Refining a helical minibinder against a bacterial iron-trafficking protein

The starting design was a 66-residue minibinder with three helices, set against a probable Fe(2+)-trafficking protein from Pseudomonadota. All structures here were computed, and variants were judged by their predicted interfaces, with no affinity ever measured.

Target: MSRTIFCTFLQREADGQDFQLYPGELGKRIYNEISKEAWAQWQHKQTMLINEKKLSMMNPEHRKLLEQEMVQFLFEGKDVHIEGYTPPEKQ

Starting design: SVEELIRILDAANARGDVEEYYFALVDFPAAIANYDESDPEYRELQRLYKEFKAQHKRLMEADLAR

Predicted complex (target, then binder):
Amino acid sequence: MSRTIFCTFLQREADGQDFQLYPGELGKRIYNEISKEAWAQWQHKQTMLINEKKLSMMNPEHRKLLEQEMVQFLFEGKDVHIEGYTPPEKQ
Amino acid sequence: SVEELIRILDAANARGDVEEYYFALVDFPAAIANYDESDPEYRELQRLYKEFKAQHKRLMEADLAR
Repeated sequence: MSRTIFCTFLQREADGQDFQLYPGELGKRIYNEISKEAWAQWQHKQTMLINEKKLSMMNPEHRKLLEQEMVQFLFEGKDVHIEGYTPPEKQ
Repeated sequence: SVEELIRILDAANARGDVEEYYFALVDFPAAIANYDESDPEYRELQRLYKEFKAQHKRLMEADLAR
């Protein structure tokens, strides 16, 4: 019934999302590479980040911060790290 | 506030602004996270959230079909 994709986050086949829910080209990548299961894990983390850091998605700087966290979580295999720490692998 | 998010979602929907709609929707769970689960208003906000998510799907499908 649902789409089966290879989920980059889980590193295995899993059920893909029903539609492209994130806008733009990054949204297309997410639709093709991130399973429902992985997205649900990010949604939980996203809510925690917004509450803890008092983020508003109406603020462009906060959107950018959240998007950076999303990419790191979904595609770089990282849990949310300690505040202010930037992984050294980004050169 | 959750009231402002509802206004933003409705306006973005009327314009077909998928980006603004999505990000307002992202804020919605955080905006209602502090409500007591027994509060009647919380139940109504959960119902609205589900409706906004359903409309989000329709907006994205319409946008991609262009």

On the binder's second helix, Tyr22 lay against target Leu21, Tyr22 and Pro23, Phe23 against target Tyr22, Met57 and Arg63, and Val26 against target Gln46 and Met57. Binder Asp27 met target Ser56 and hydrogen-bonded to the backbone of target Met57. From the third helix, His56, Lys57, Met60 and Leu64 covered the target loop from Phe19 to Leu21, while Ile8 on the first helix touched target Met58. This was the first working design, and every variant was built from, and compared with, the working design of its time.

V26S, on the second helix, scored below the working design. Valine had touched target Gln46 and Met57, but the smaller, polar serine reached only Met57. Binder Asp27 gained a hydrogen bond to target Ser56, which apparently did not repay the lost nonpolar contact.

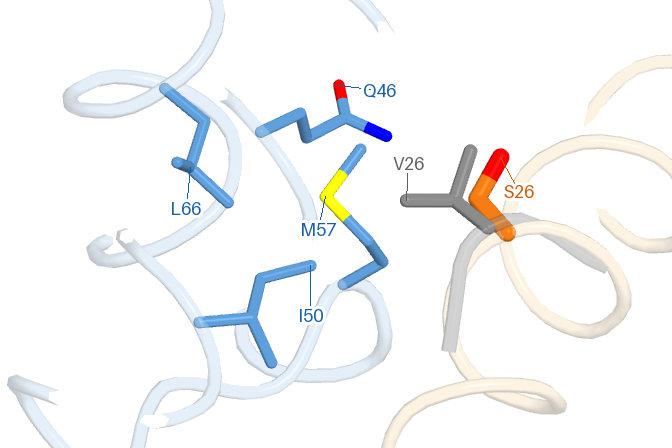
V26S near target Gln46, Ile50, Met57 and Leu66, with the old side chain in gray, the new one in orange and target residues in blue. Only one of the repeated predictions is pictured each time, with dashes for its possible hydrogen bonds; the description keeps to bonds found in a majority of the models.

K57H, on the third helix, left the prediction about level. Histidine rested on target Phe19 as lysine had. Binder Tyr22 lost touch with target Leu21, and binder His56 with target Phe19, at no evident cost.

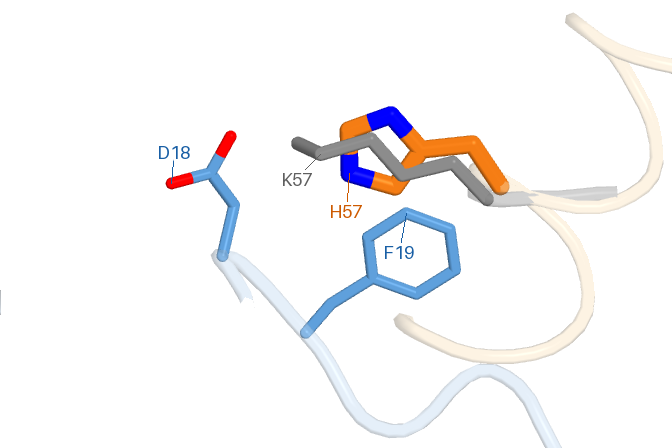
K57H beside target Asp18 and Phe19.

F23Y+K53Q+K57R also scored about even. The tyrosine kept the phenylalanine's contacts and added a hydrogen bond to target Tyr22. Arginine took over the contact with target Phe19, and binder position 53 had no lasting hold on the target in either form.

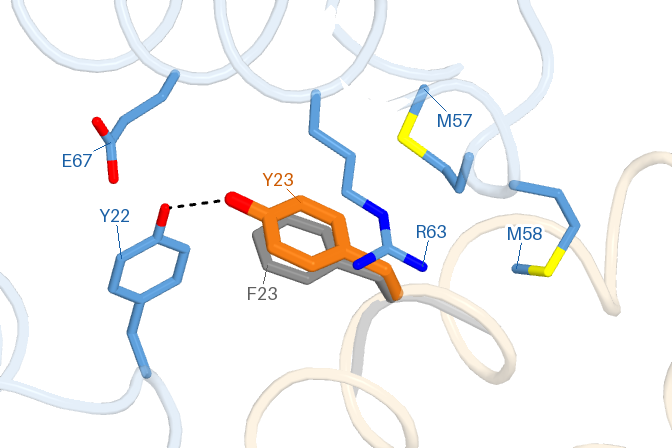
F23Y among target Tyr22, Met57, Met58, Arg63 and Glu67.

E19L+F23M+V26R came out behind in the prediction. The new leucine met target Tyr22 and Pro23, the arginine hydrogen-bonded to target Gln43 and Gln46, and binder Tyr22 traded target Pro23 for Trp39. However, methionine kept only target Met57 among the ring's partners, and binder positions 26 and 27 both let go of that residue. The new contacts may not have made up for a looser grip on target Met57.

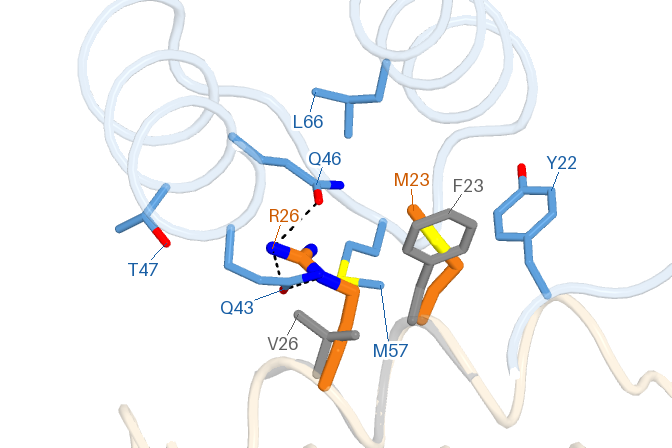
V26R and F23M near target Tyr22, Gln43, Gln46 and Met57, with the old binder laid onto the new pose.

F23Y+K57W+L64Y scored below the working design. Binder Tyr23 again hydrogen-bonded to target Tyr22, and tryptophan lay on target Phe19, but the tyrosine at 64 only grazed target Gln20, where leucine had made firm contact. Since F23Y had appeared in a neutral variant, the bulky third-helix changes were the likelier cause.

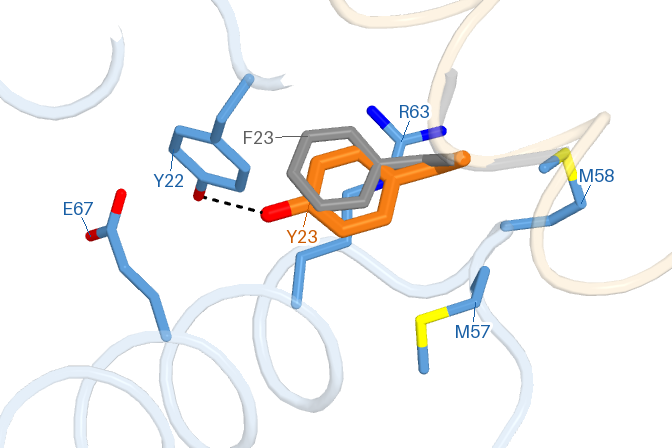
F23Y with target Tyr22, Met57 and Arg63 around it.

E19S made little difference to the score. The glutamate, on the second helix, had only brushed target Pro23 and Arg63, and serine still brushed Pro23, so there seemed little to lose.

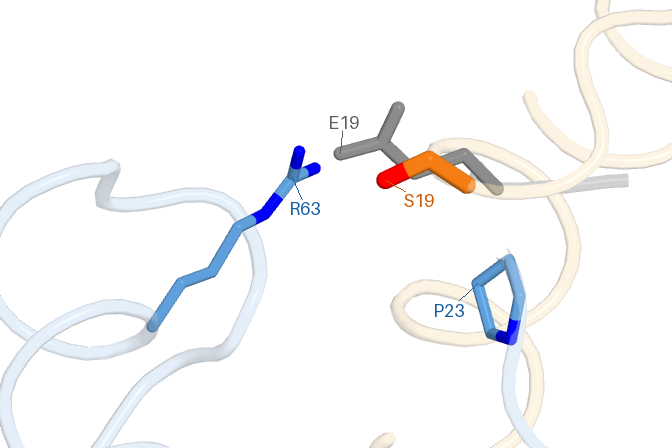
E19S next to target Pro23 and Arg63.

With V18P+A24P+K57L, the design fell far behind in the prediction. Binder Val18 and Ala24 had been at the fringes of target Pro23 and Met58, respectively, and Lys57 against target Phe19. The variant could not be placed reliably, so its contacts were unknown. Proline lacks the backbone hydrogen that holds a helix together, and two of them plausibly disrupted the second helix.

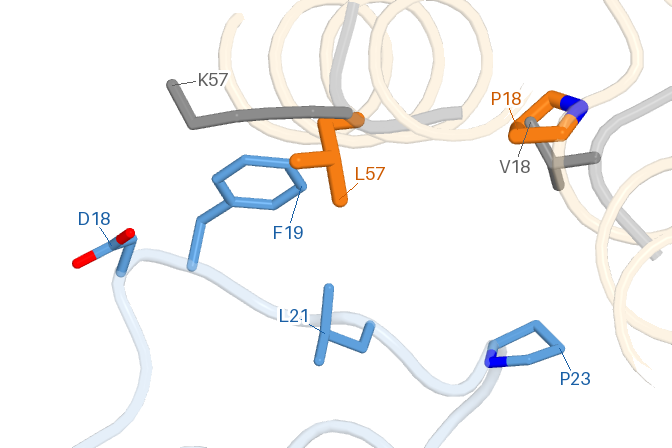
K57L and V18P with target Asp18, Phe19, Leu21 and Pro23.

P29R scored far above the working design. The proline, within the second helix, had made no persistent contact, whereas arginine lay along target Gln43 and hydrogen-bonded to target Thr47. Further hydrogen bonds linked binder Asp27 to target Ser56, and both binder Asn34 and the backbone of binder Ala30 to target Asn51, though binder Tyr22 left target Leu21. The long side chain suited this polar target helix, and removing proline may also have let the binder helix settle closer. P29R was carried forward.

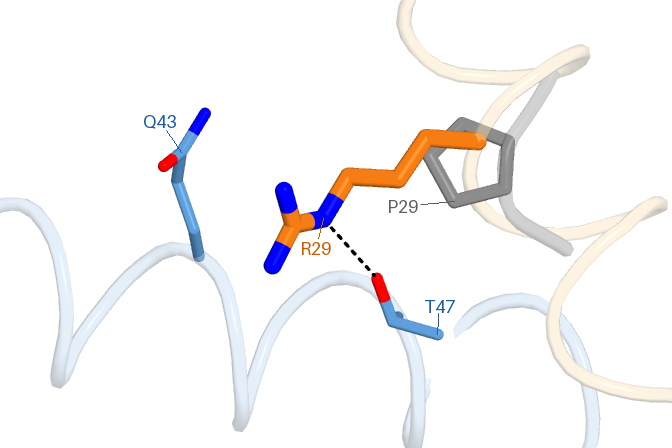
P29R facing target Gln43 and Thr47.

V18T scored on a par with the new working design. Valine's faint contact with target Pro23 disappeared with the similarly sized threonine. Binder Tyr22 regained target Leu21, while binder His56 lost its hydrogen bond to that residue's backbone and binder Leu64 left target Gln20.

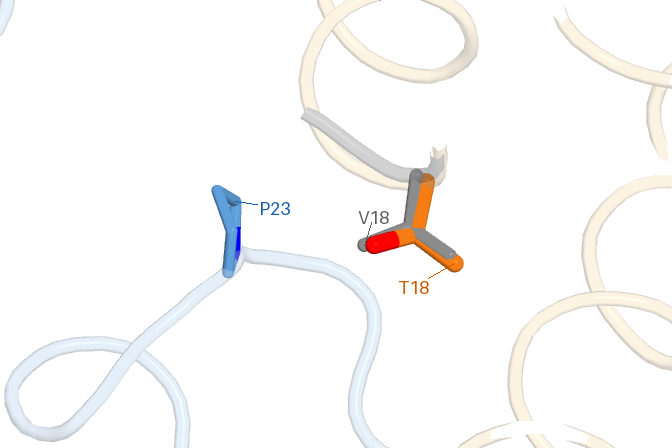
V18T beside target Pro23.

F23L+V26A+R29L came out far behind in the prediction. Leucine at 23 lost target Tyr22, alanine only skimmed target Gln46, Ile50 and Met57, and leucine at 29 kept target Gln43 but could not hydrogen-bond to Thr47. The binder also lost contact with target Met58 and its bond to Ser56, while gaining Trp39. Shrinking three side chains on one helix face probably left the interface underfilled.

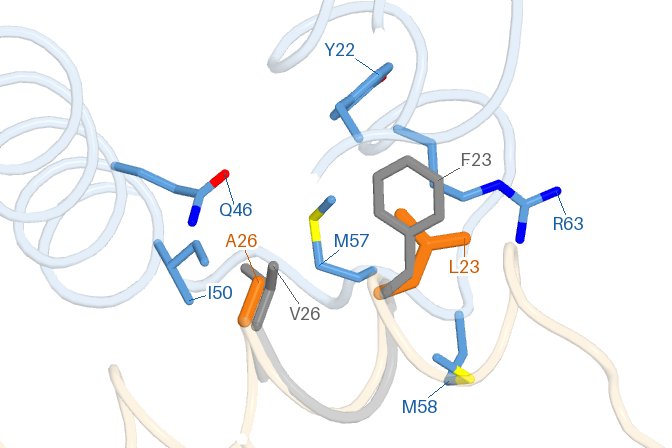
F23L and V26A among target Tyr22, Gln46, Ile50, Met57 and Arg63.

D27Q+N34T+K57R came out ahead in the prediction. Glutamine gave up the aspartate's contacts with target Ser56 but hydrogen-bonded to the backbones of both target Leu55 and Met57. Its longer reach, and an amide that can donate as well as accept hydrogen bonds, suit an exposed loop backbone. Threonine lost the asparagine's bond to target Asn51, and arginine stayed on target Phe19. D27Q was a plausible source of the gain, though it was not tested alone. All three changes entered the working design.

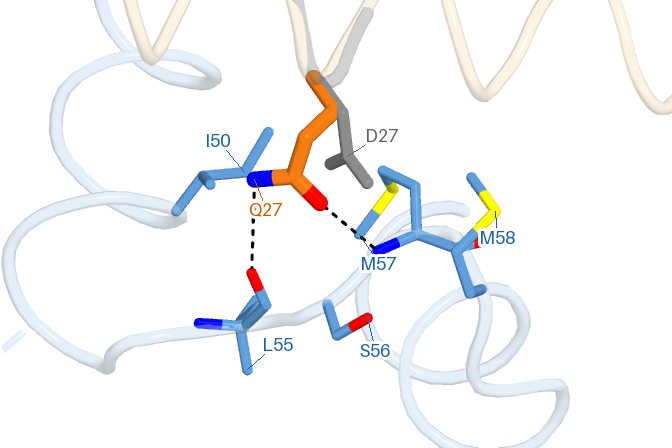
D27Q against target Leu55, Ser56, Met57 and Met58.

Q27D+R29A+Q55E scored below this working design. Aspartate touched target Ser56 again but lost the bond to the target Leu55 backbone, and alanine no longer reached target Gln43. Binder position 55 stayed out of regular contact, so the other two changes were the likelier causes.

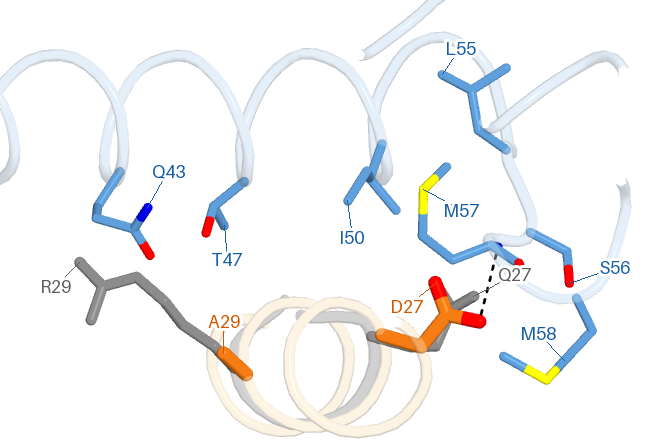
Q27D and R29A near target Gln43, Thr47, Leu55, Ser56 and Met57.

H56I, on the third helix, dropped far below the working design. Histidine had touched target Phe19 and Leu21 and hydrogen-bonded to the Leu21 backbone. Isoleucine kept only Phe19, which binder Met60 now lost. Because V18T had shed the same hydrogen bond without penalty, the ring's fit against the loop probably mattered beyond that bond.

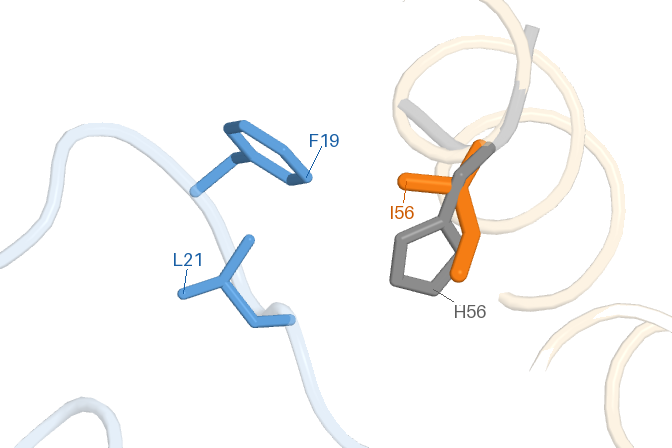
H56I beside target Phe19 and Leu21.

V26I+Q27D+D63H came out behind in the prediction. Isoleucine kept valine's partners, target Gln46 and Met57, and binder position 63 made no sustained contact either way. Aspartate exchanged the bond to the target Leu55 backbone for one to Ser56. Binder Arg29 recovered a bond to target Thr47 that the working design had lost, so the contacts explained the decline only in part.

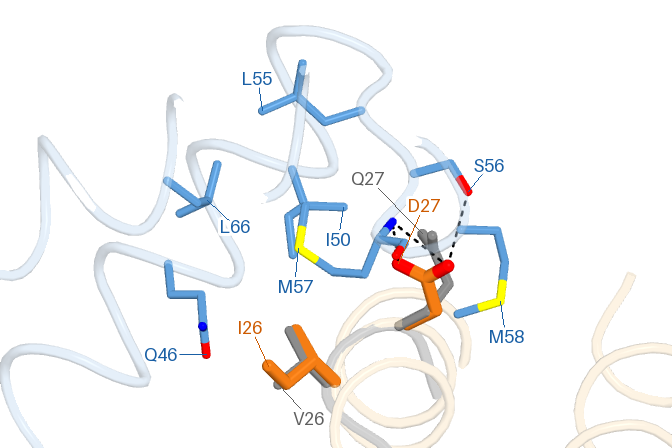
Q27D and V26I near target Gln46, Leu55, Ser56 and Met57.

For V26I+Q27D+R29K, the score was far below the working design's. Isoleucine again kept valine's contacts, and aspartate again missed the target Leu55 backbone. Lysine only grazed target Gln43 and Thr47, and binder Ala30 lost contact with target Thr47. The larger drop than in the preceding variant suggested that positive charge alone could not replace arginine's broad, flat end group.

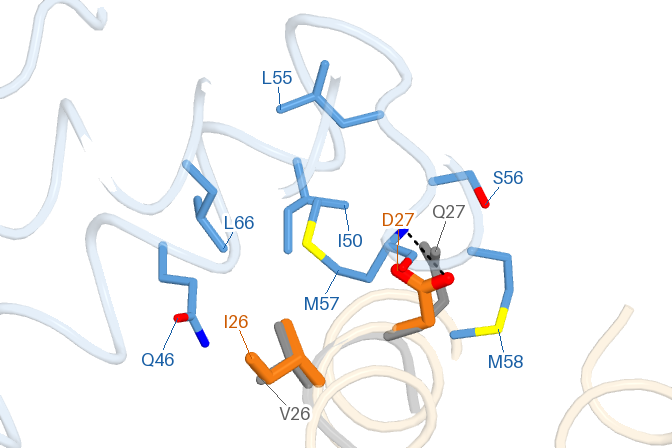
Q27D and V26I with target Gln46, Ile50, Leu55 and Met57.

F23Y alone scored about the same as the working design. The ring stayed against target Met57 and Arg63, and the tyrosine hydrogen-bonded to target Tyr22. Binder Val18 gained target Pro23 and binder Arg29 bonded to target Thr47, yet these additions brought no clear predicted benefit.

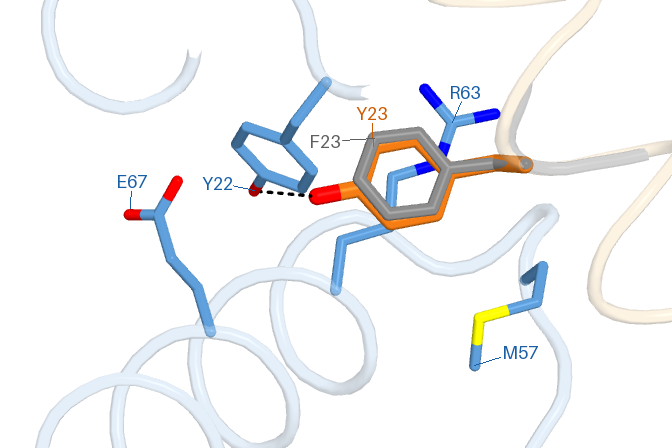
F23Y near target Tyr22, Met57, Arg63 and Glu67.

F23Q+R29V+A30H finished far behind in the prediction. Glutamine kept the ring's partners and hydrogen-bonded to target Arg63, but binder Glu20 lost its salt bridge to that residue. Valine fell short of target Gln43. Histidine kept target Ile50 and a bond to Asn51 but lost the alanine's contact with Thr47, and binder Gln27 lost its bond to the target Leu55 backbone. Together the changes seemed to unsettle the second helix's fit.

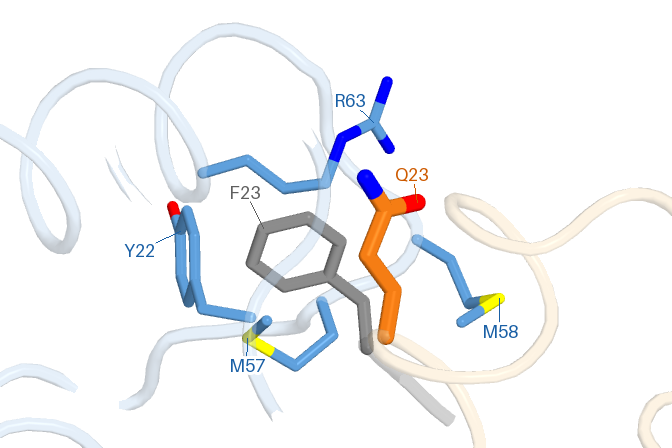
F23Q among target Tyr22, Met57, Met58 and Arg63.

The best design overall was therefore D27Q+P29R+N34T+K57R, which scored far above the start and had a confidently predicted interface.

Final design: SVEELIRILDAANARGDVEEYYFALVQFRAAIATYDESDPEYRELQRLYKEFKAQHRRLMEADLAR

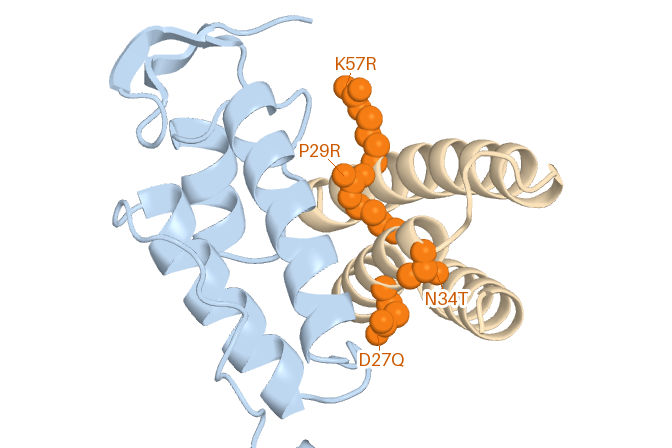
The final complex, with the target in pale blue, the binder in pale orange and side chains that differ from the start as orange spheres.

Against this target, the predictions favored an unbroken second helix with nonpolar side chains around target Met57: an aromatic ring at binder position 23, either phenylalanine or tyrosine, and valine at 26. They favored glutamine at binder position 27 to reach the backbones of target Leu55 and Met57, although that evidence came from combined changes. Arginine at binder position 29, facing target Gln43 and Thr47, gave the largest predicted gain. Binder Ala30 sat close to target Thr47, Ile50 and Asn51, while binder Glu20 paired with target Arg63.

At the target loop from Phe19 to Pro23, the predictions favored histidine at binder position 56, with binder Tyr22, Met60 and Leu64 alongside. Binder position 57 tolerated lysine, histidine or arginine, and positions 18 and 19 accepted small polar residues. The predictions argued against prolines within the second helix, smaller side chains at binder positions 26 and 29, and isoleucine at 56, and they did not reliably reward an extra hydrogen bond, especially when close contacts were lost elsewhere.